A tyrosine on one of the target's helices is the landmark of this site, with methionine and histidine nearby and several positively charged side chains around it. The target is a helix-turn-helix domain-containing protein, and the binder is a helical minibinder of 74 residues. All structures and binding outcomes here are computed predictions, not measurements.

Target sequence: MRVANELSDVRFLTVAEVADMMRVSKMTVYRMVHSGDLPAIRFGRSFRVPETAVQAAIETPASQSHVEPHSRSAAPGA

Starting binder: SERANLPFLRFVVDDLVEEDDPDFESVALEFLREAGEDSRAIIRIMRRLLRREIRKGRSSRSLRRAIRRVIRRL

Predicted structure:
Amino acid sequence: MRVANELSDVRFLTVAEVADMMRVSKMTVYRMVHSGDLPAIRFGRSFRVPETAVQAAIETPASQSHVEPHSRSAAPGA
Amino acid sequence: SERANLPFLRFVVDDLVEEDDPDFESVALEFLREAGEDSRAIIRIMRRLLRREIRKGRSSRSLRRAIRRVIRRL
């Protein structure tokens, strides 16, 4: 039985899944969650990120310029 | 990086462990390499983490082994 995912069925992704979808390191995802740049829900000691938030970030053309925060170059995507 | 990154390290390792992430060792070592943090404080966090996982009794053997490897690299 399928629930309509477009309106009320929000998937929550692990940090690993987010990193894969956004093509960034897990450390980058953790930094975005910790800084508040990416919304997350606490699930005990773990975090989940709404799929819709990830999809929105991917659809922004500037997300391709979301360089690794390790570079210290004025985190332009944050 | 910052010596005051211990809260962030705790945040990262708690999530990796709770998800039983197979990449715990590689992610933890990447953090340690970039943070340049005092290894004694990091060792304390990792040992406390390992003790918690042993007490839990449900953590995978591979996860506990990965934590031990990170500690050994410090």
């Amino acid at each position: 039985m399928r629930v309509a995912n477009e309106l009320s069925d929000v998937r929550f992704l692990t940090v690993a899944e987010v990193a894969d979808m956004m093509r960034v390191s897990k450390m980058t995802v953790y930094r975005m969650v910790h800084s508040g740049d990416l919304p997350a829900i606490r699930f005990g000691r773990s975090f989940r990120v709404p799929e819709t938030a990830v999809q929105a970030a991917i659809e922004t053309p500037a997300s391709q310029s979301h360089v690794e925060p390790h570079s210290r170059s004025a985190a332009p995507g944050a | 990086s910052e010596r005051a990154n211990l809260p962030f390290l705790r945040f990262v390792v708690d999530d990796l462990v709770e998800e039983d992430d197979p990449d715990f060792e590689s992610v933890a070592l990447e953090f340690l390499r970039e943070a340049g943090e005092d290894s004694r404080a990091i060792i304390r966090i990792m040992r406390r983490l390992l003790r918690r996982e042993i007490r839990k009794g449900r953590s995978s053997r591979s996860l506990r082994r990965a934590i031990r490897r990170v500690i050994r690299r410090l």

That tyrosine is Y30, and the binder's first helix surrounds it with F8, F11, V12, D15 and L16. The binder's second helix covers target M27, while its acidic residues pair with target K26, R31 and R48. Each mutant is compared with the baseline, meaning the best design so far.

## Mutant 1: position 14

Replacing D with P at position 14 is predicted to destabilize the complex severely. The aspartate, in the first helix, rests against target R45, and the mutant has no reliable bound pose. Proline lacks a backbone NH and probably disrupts the helix. D14 stays.

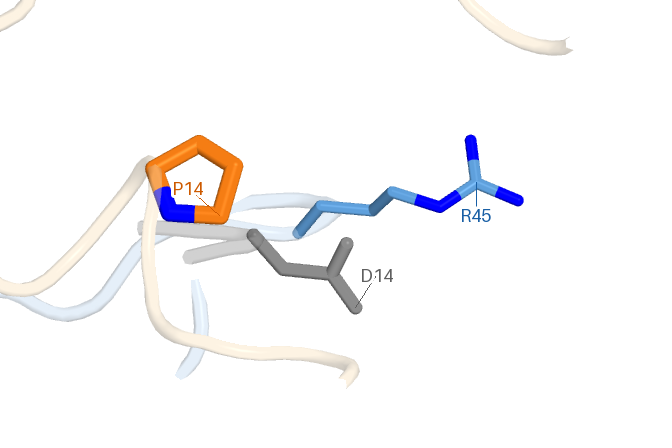
D (gray) to P (orange) at position 14, laid onto the earlier design's pose, with target R45 in blue. Here and below, any dashes link polar atoms that lie close in one sampled model; only those that persist from model to model count as bonds in the text.

## Mutant 2: position 11

F to M at position 11 ranks higher and becomes the baseline. The phenylalanine touches target Y30, V33, H34 and F47, whereas methionine lies against R42 and F47. Binder E18 also loses contact with target S46. A flexible chain may fit here more easily than a rigid ring, though the contacts alone don't explain the gain.

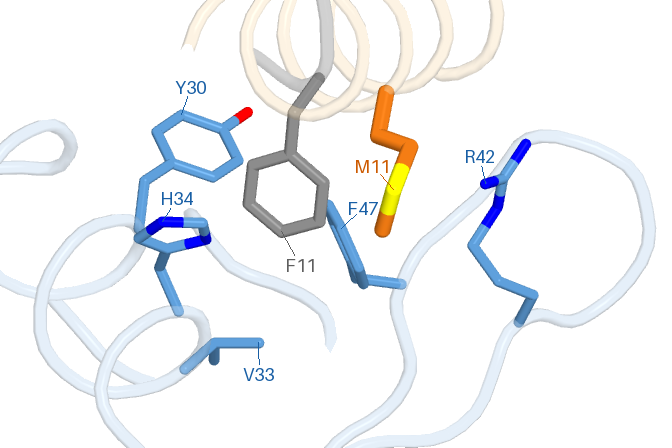
F to M at position 11, with target Y30, V33, H34, R42 and F47.

## Mutant 3: position 19

With E to Y at position 19, the design ranks far lower. This first-helix glutamate hydrogen bonds to target S46 and forms a salt bridge with R48. The tyrosine mutant cannot be placed with confidence, perhaps because the ring is too bulky for the spot, so E19 remains.

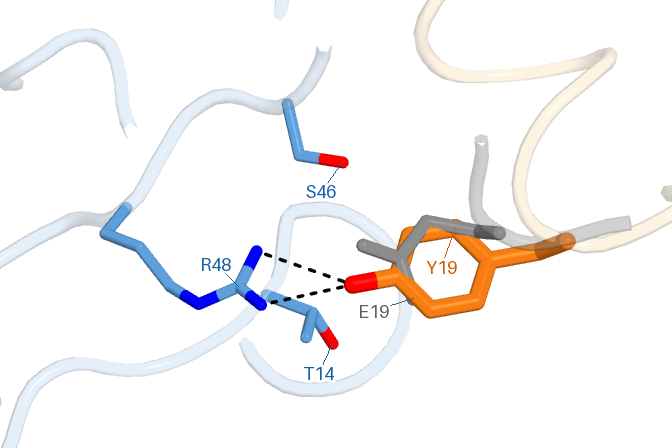
E to Y at position 19, beside target T14, S46 and R48.

## Mutant 4: position 23

D to M at position 23 also ranks far lower and is dropped. The aspartate reaches from a binder loop to form a salt bridge with target K26, and methionine leaves the pose uncertain. Losing that charge pair, or upsetting the loop's shape, could be responsible.

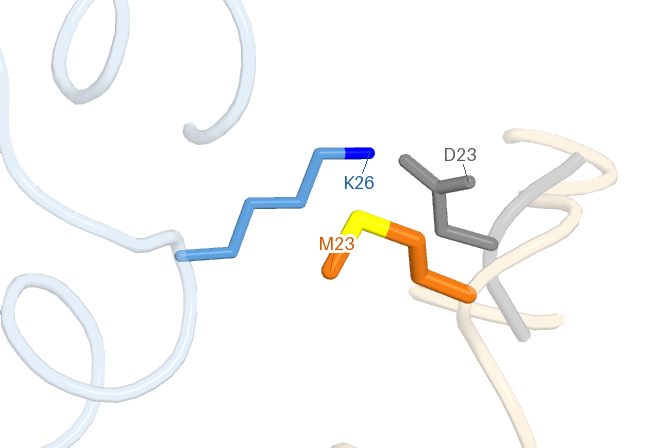
D to M at position 23, with target K26.

## Mutant 5: position 35

A to Y at position 35 is predicted to stabilize the complex and is carried forward. Alanine, in the second helix, makes no lasting contact with the target, while tyrosine reaches target M27 and R31. The ring plausibly helps by covering the methionine and the hydrocarbon part of the arginine.

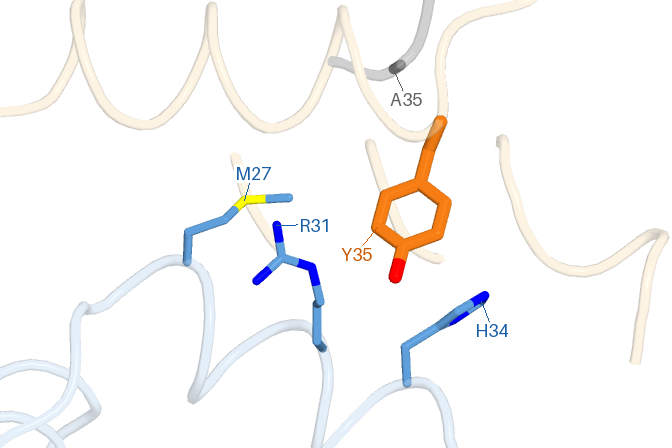
A to Y at position 35, near target M27, R31 and H34.

## Mutant 6: position 15

Changing D to R at position 15 sends the design far down the ranking. The aspartate hydrogen bonds to target Y30 and the backbone of F47, and lies against S46, while its own backbone bonds to that of target R45. Arginine yields no dependable pose. It is long, positive and a hydrogen bond donor, so it probably cannot fill a role suited to a small acceptor. D15 stays.

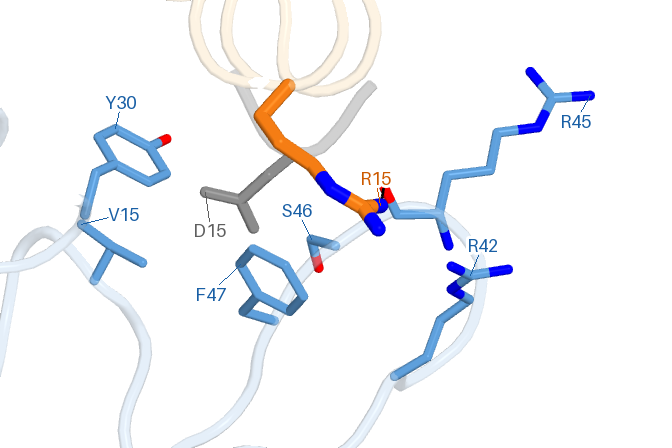
D to R at position 15, among target V15, Y30, R42, R45, S46 and F47.

## Mutant 7: position 19

E to Q at position 19 ranks about the same, leaving the baseline unchanged. The hydrogen bond to target S46 and salt bridge with R48 give way to glancing contact with T14, S46 and R48, and binder E18 regains its contact with S46. The charge appears dispensable when the side chain stays polar and similar in size.

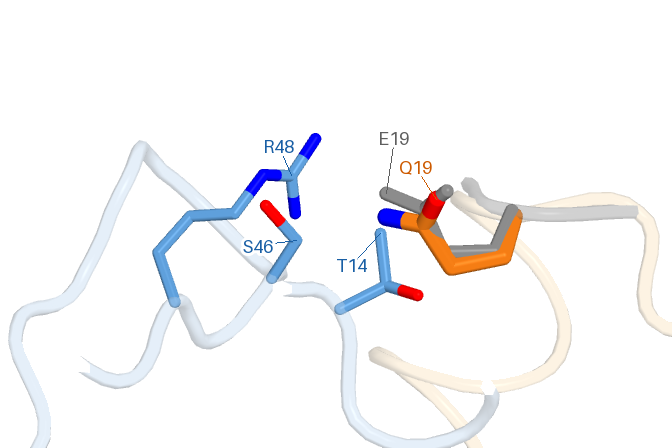
E to Q at position 19, with target T14, S46 and R48.

## Mutant 8: position 8

F to Y at position 8 leaves the ranking essentially level, and F8 is kept. Both rings sit against target Y30 and H34. Tyrosine adds a hydrogen bond to the Y30 backbone, which may only repay the cost of taking its hydroxyl out of water.

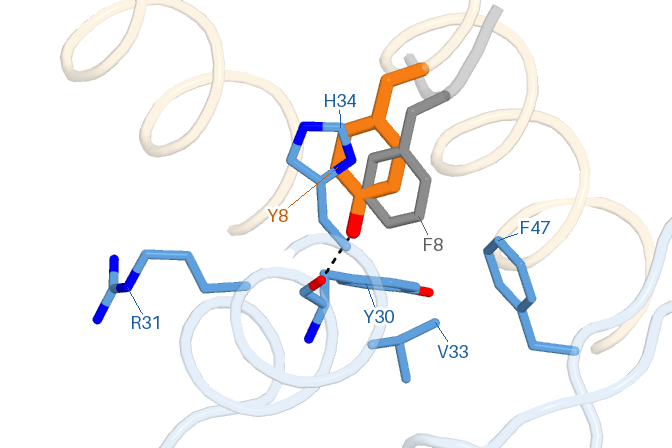
F to Y at position 8, with target Y30, R31, V33, H34 and F47.

## Mutant 9: position 8

F to P at position 8 is predicted to destabilize the complex greatly and is set aside. No trustworthy pose emerges. Proline removes the ring that meets target Y30 and H34, and it likely distorts the binder's first helix too.

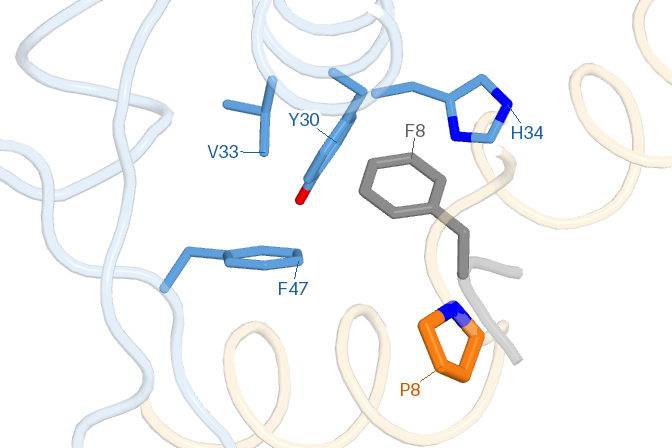
F to P at position 8, overlaid on the earlier design's pose, with target Y30, V33, H34 and F47.

## Mutant 10: position 11

M to Q at position 11 roughly ties with the baseline, so methionine remains. Glutamine touches the same target residues, R42 and F47. In this arrangement, a flexible, unbranched shape seems to count for more than being nonpolar.

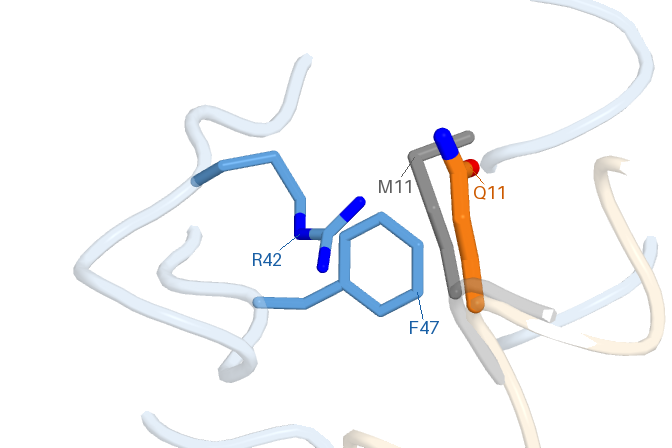
M to Q at position 11, beside target R42 and F47.

## Mutant 11: position 15

D to T at position 15 ranks far lower and is not kept. Threonine still touches target Y30 and S46 and bonds to the F47 backbone, but the hydrogen bonds to Y30 and the R45 backbone disappear. Binder F8 leaves Y30, and binder E19 trades its bonds with target S46 and R48 for one to the V15 backbone. Together with the arginine result, this suggests that aspartate holds the whole helix in register.

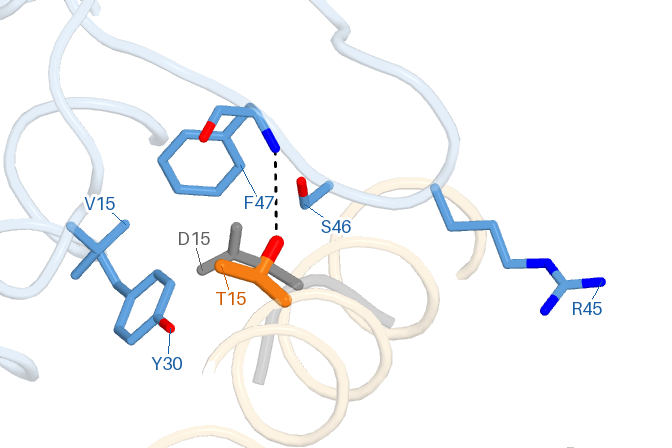
D to T at position 15, with target V15, Y30, R45, S46 and F47.

## Mutant 12: positions 8 and 12

Together, F to L at position 8 and V to I at position 12 rank higher, giving a new baseline. Both positions keep their contact with target Y30 and gain M27, and L8 still meets target H34. Binder M11 shifts from target R42 onto Y30, V33 and H34. The nonpolar cluster may fit more snugly, but this mutant cannot assign credit to either replacement.

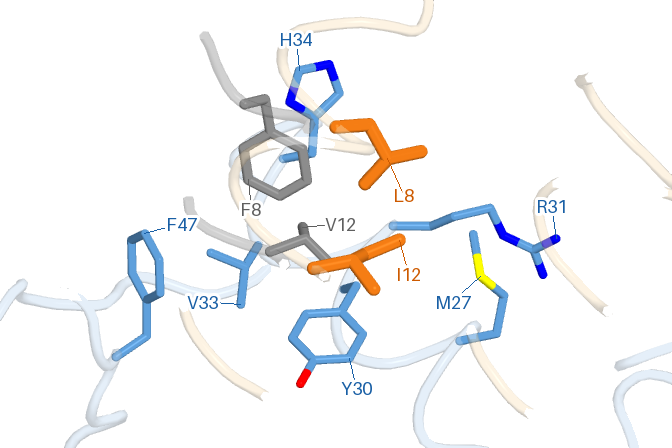
F to L at position 8 and V to I at position 12, with target M27, Y30, R31, V33, H34 and F47.

## Mutant 13: position 43

I to R at position 43 is predicted to stabilize the complex and joins the baseline. This third-helix position makes no persistent target contact with either side chain, so the interface offers no explanation. An effect on the binder's own fold or surface is possible.

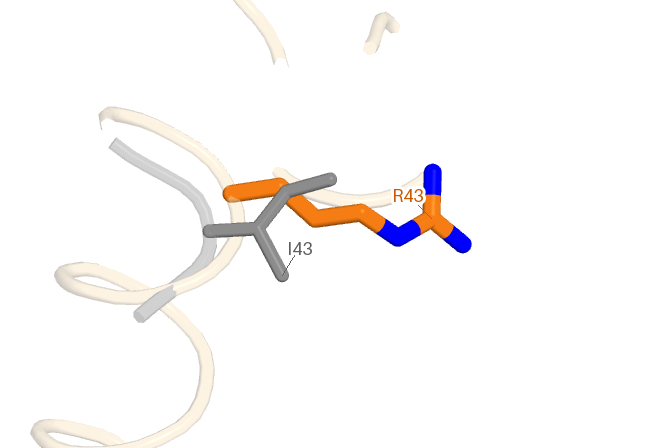
I to R at position 43, with no target residue near enough to draw.

## Mutant 14: position 35

A much lower ranking follows from Y to E at position 35, so tyrosine stays. Glutamate exchanges contact with target M27 for a salt bridge with R31, and binder R58 meets target R45. However, binder L8 loses M27 and Y30, and binder M11 also loses Y30. The new charge pair apparently cannot make up for looser central packing.

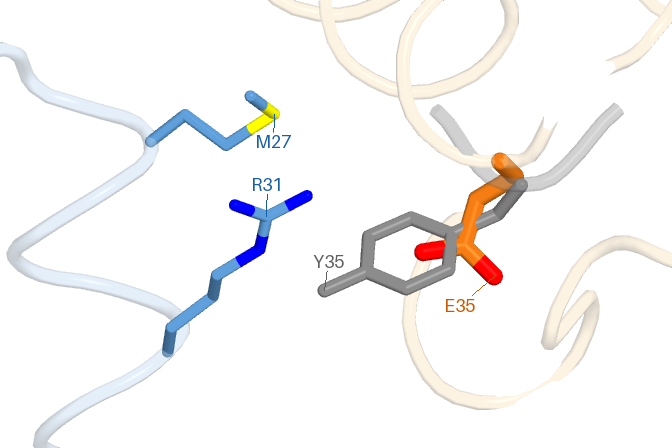
Y to E at position 35, with target M27 and R31.

## Mutant 15: position 12

I to V at position 12, restoring the starting residue, ranks higher and is adopted. Valine touches target M27 and Y30 just as isoleucine does. Binder R52 withdraws from target R45 and binder E53 forms a salt bridge there, while binder Y35 loses M27. Better charge pairing may contribute. The result also hints that leucine supplies the benefit in the double replacement, although position 43 has changed since.

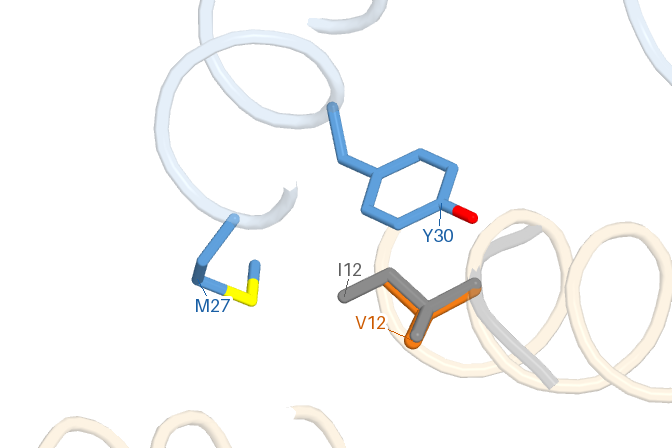
I to V at position 12, against target M27 and Y30.

## Mutant 16: position 8

L to Y at position 8 is predicted to destabilize the complex, and leucine is retained. Tyrosine hydrogen bonds to the backbones of target Y30 and H34 and reaches V33 and F47, but gives up M27 and R31. Binder M11 moves off Y30, V33 and H34 toward target R42, suggesting that the ring competes for its space.

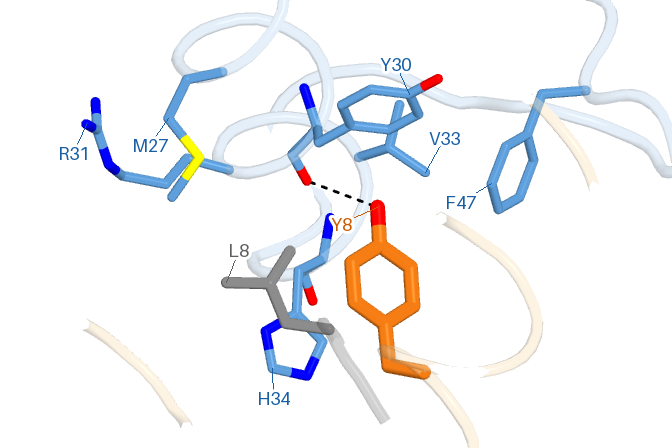
L to Y at position 8, among target M27, Y30, R31, V33, H34 and F47.

## Mutant 17: position 14

D to E at position 14 ranks far below the baseline and is discarded. Aspartate now forms salt bridges with target R42 and R45, whereas glutamate only grazes R45. Binder E53 loses its pairing with R45, and the positive binder R52 returns beside it. Since the charge is unchanged, side-chain length seems to matter.

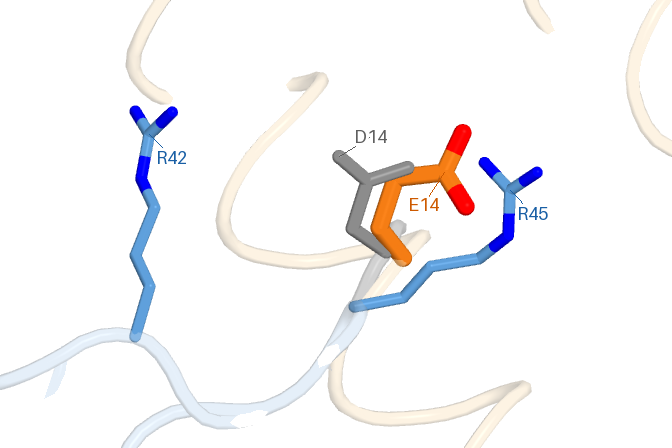
D to E at position 14, with target R42 and R45.

## Mutant 18: position 19

E to W at position 19 is predicted to destabilize the complex sharply, so glutamate remains. Tryptophan lies against target T14, S46 and R48 without the former hydrogen bond or salt bridge. Target R45 loses its salt bridges to binder D14 and E53 and its contact with E18, and binder R52 moves close. Because glutamine is tolerated and tyrosine is not, bulk is a likelier cause than lost charge.

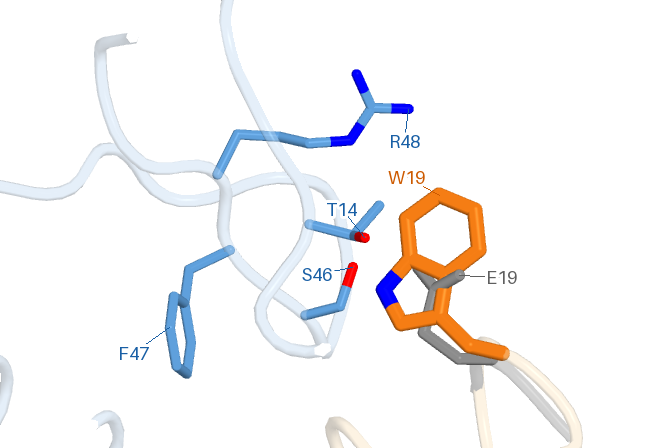
E to W at position 19, with target T14, S46, F47 and R48.

## The resulting design

The best design overall is mutant 15, which ranks far higher than the start and has a confidently predicted interface. It carries F to L at position 8, F to M at position 11, A to Y at position 35 and I to R at position 43.

Final binder: SERANLPLLRMVVDDLVEEDDPDFESVALEFLREYGEDSRAIRRIMRRLLRREIRKGRSSRSLRRAIRRVIRRL

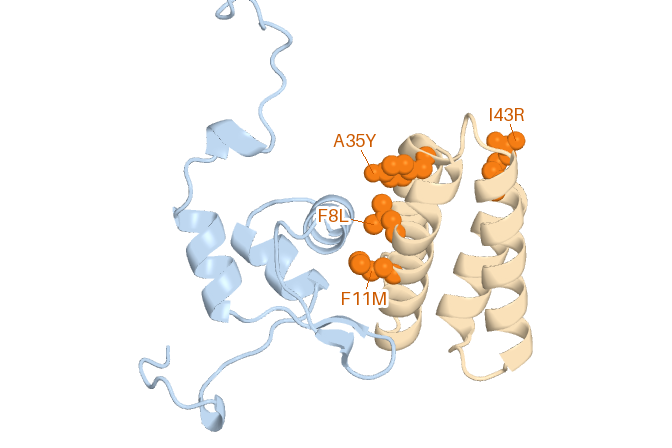
The final complex, with the target pale blue, the binder pale orange and side chains that differ from the start as orange spheres.

The predictions favor an unbroken first helix that covers target M27, Y30, V33 and H34 with moderately sized side chains: leucine at binder position 8, flexible methionine at 11 and valine at 12. Glutamine matches methionine at 11 in the one background tried.

They also favor short acidic side chains in particular places: aspartate at 15 for target Y30 and the F47 backbone, at 14 for R42 and R45, and at 23 for K26. Position 19, facing target S46 and R48, accepts glutamate or glutamine. Tyrosine at 35 and arginine at 43 are preferred too, although neither steadily touches the target in the final model.

The replacements to avoid, on these predictions, are proline at 8 or 14, large aromatics at 19, glutamate at 14 or 35, arginine or threonine at 15, and methionine at 23. An added hydrogen bond or salt bridge is not expected to pay off if it pulls the binder's nonpolar side chains away from target Y30.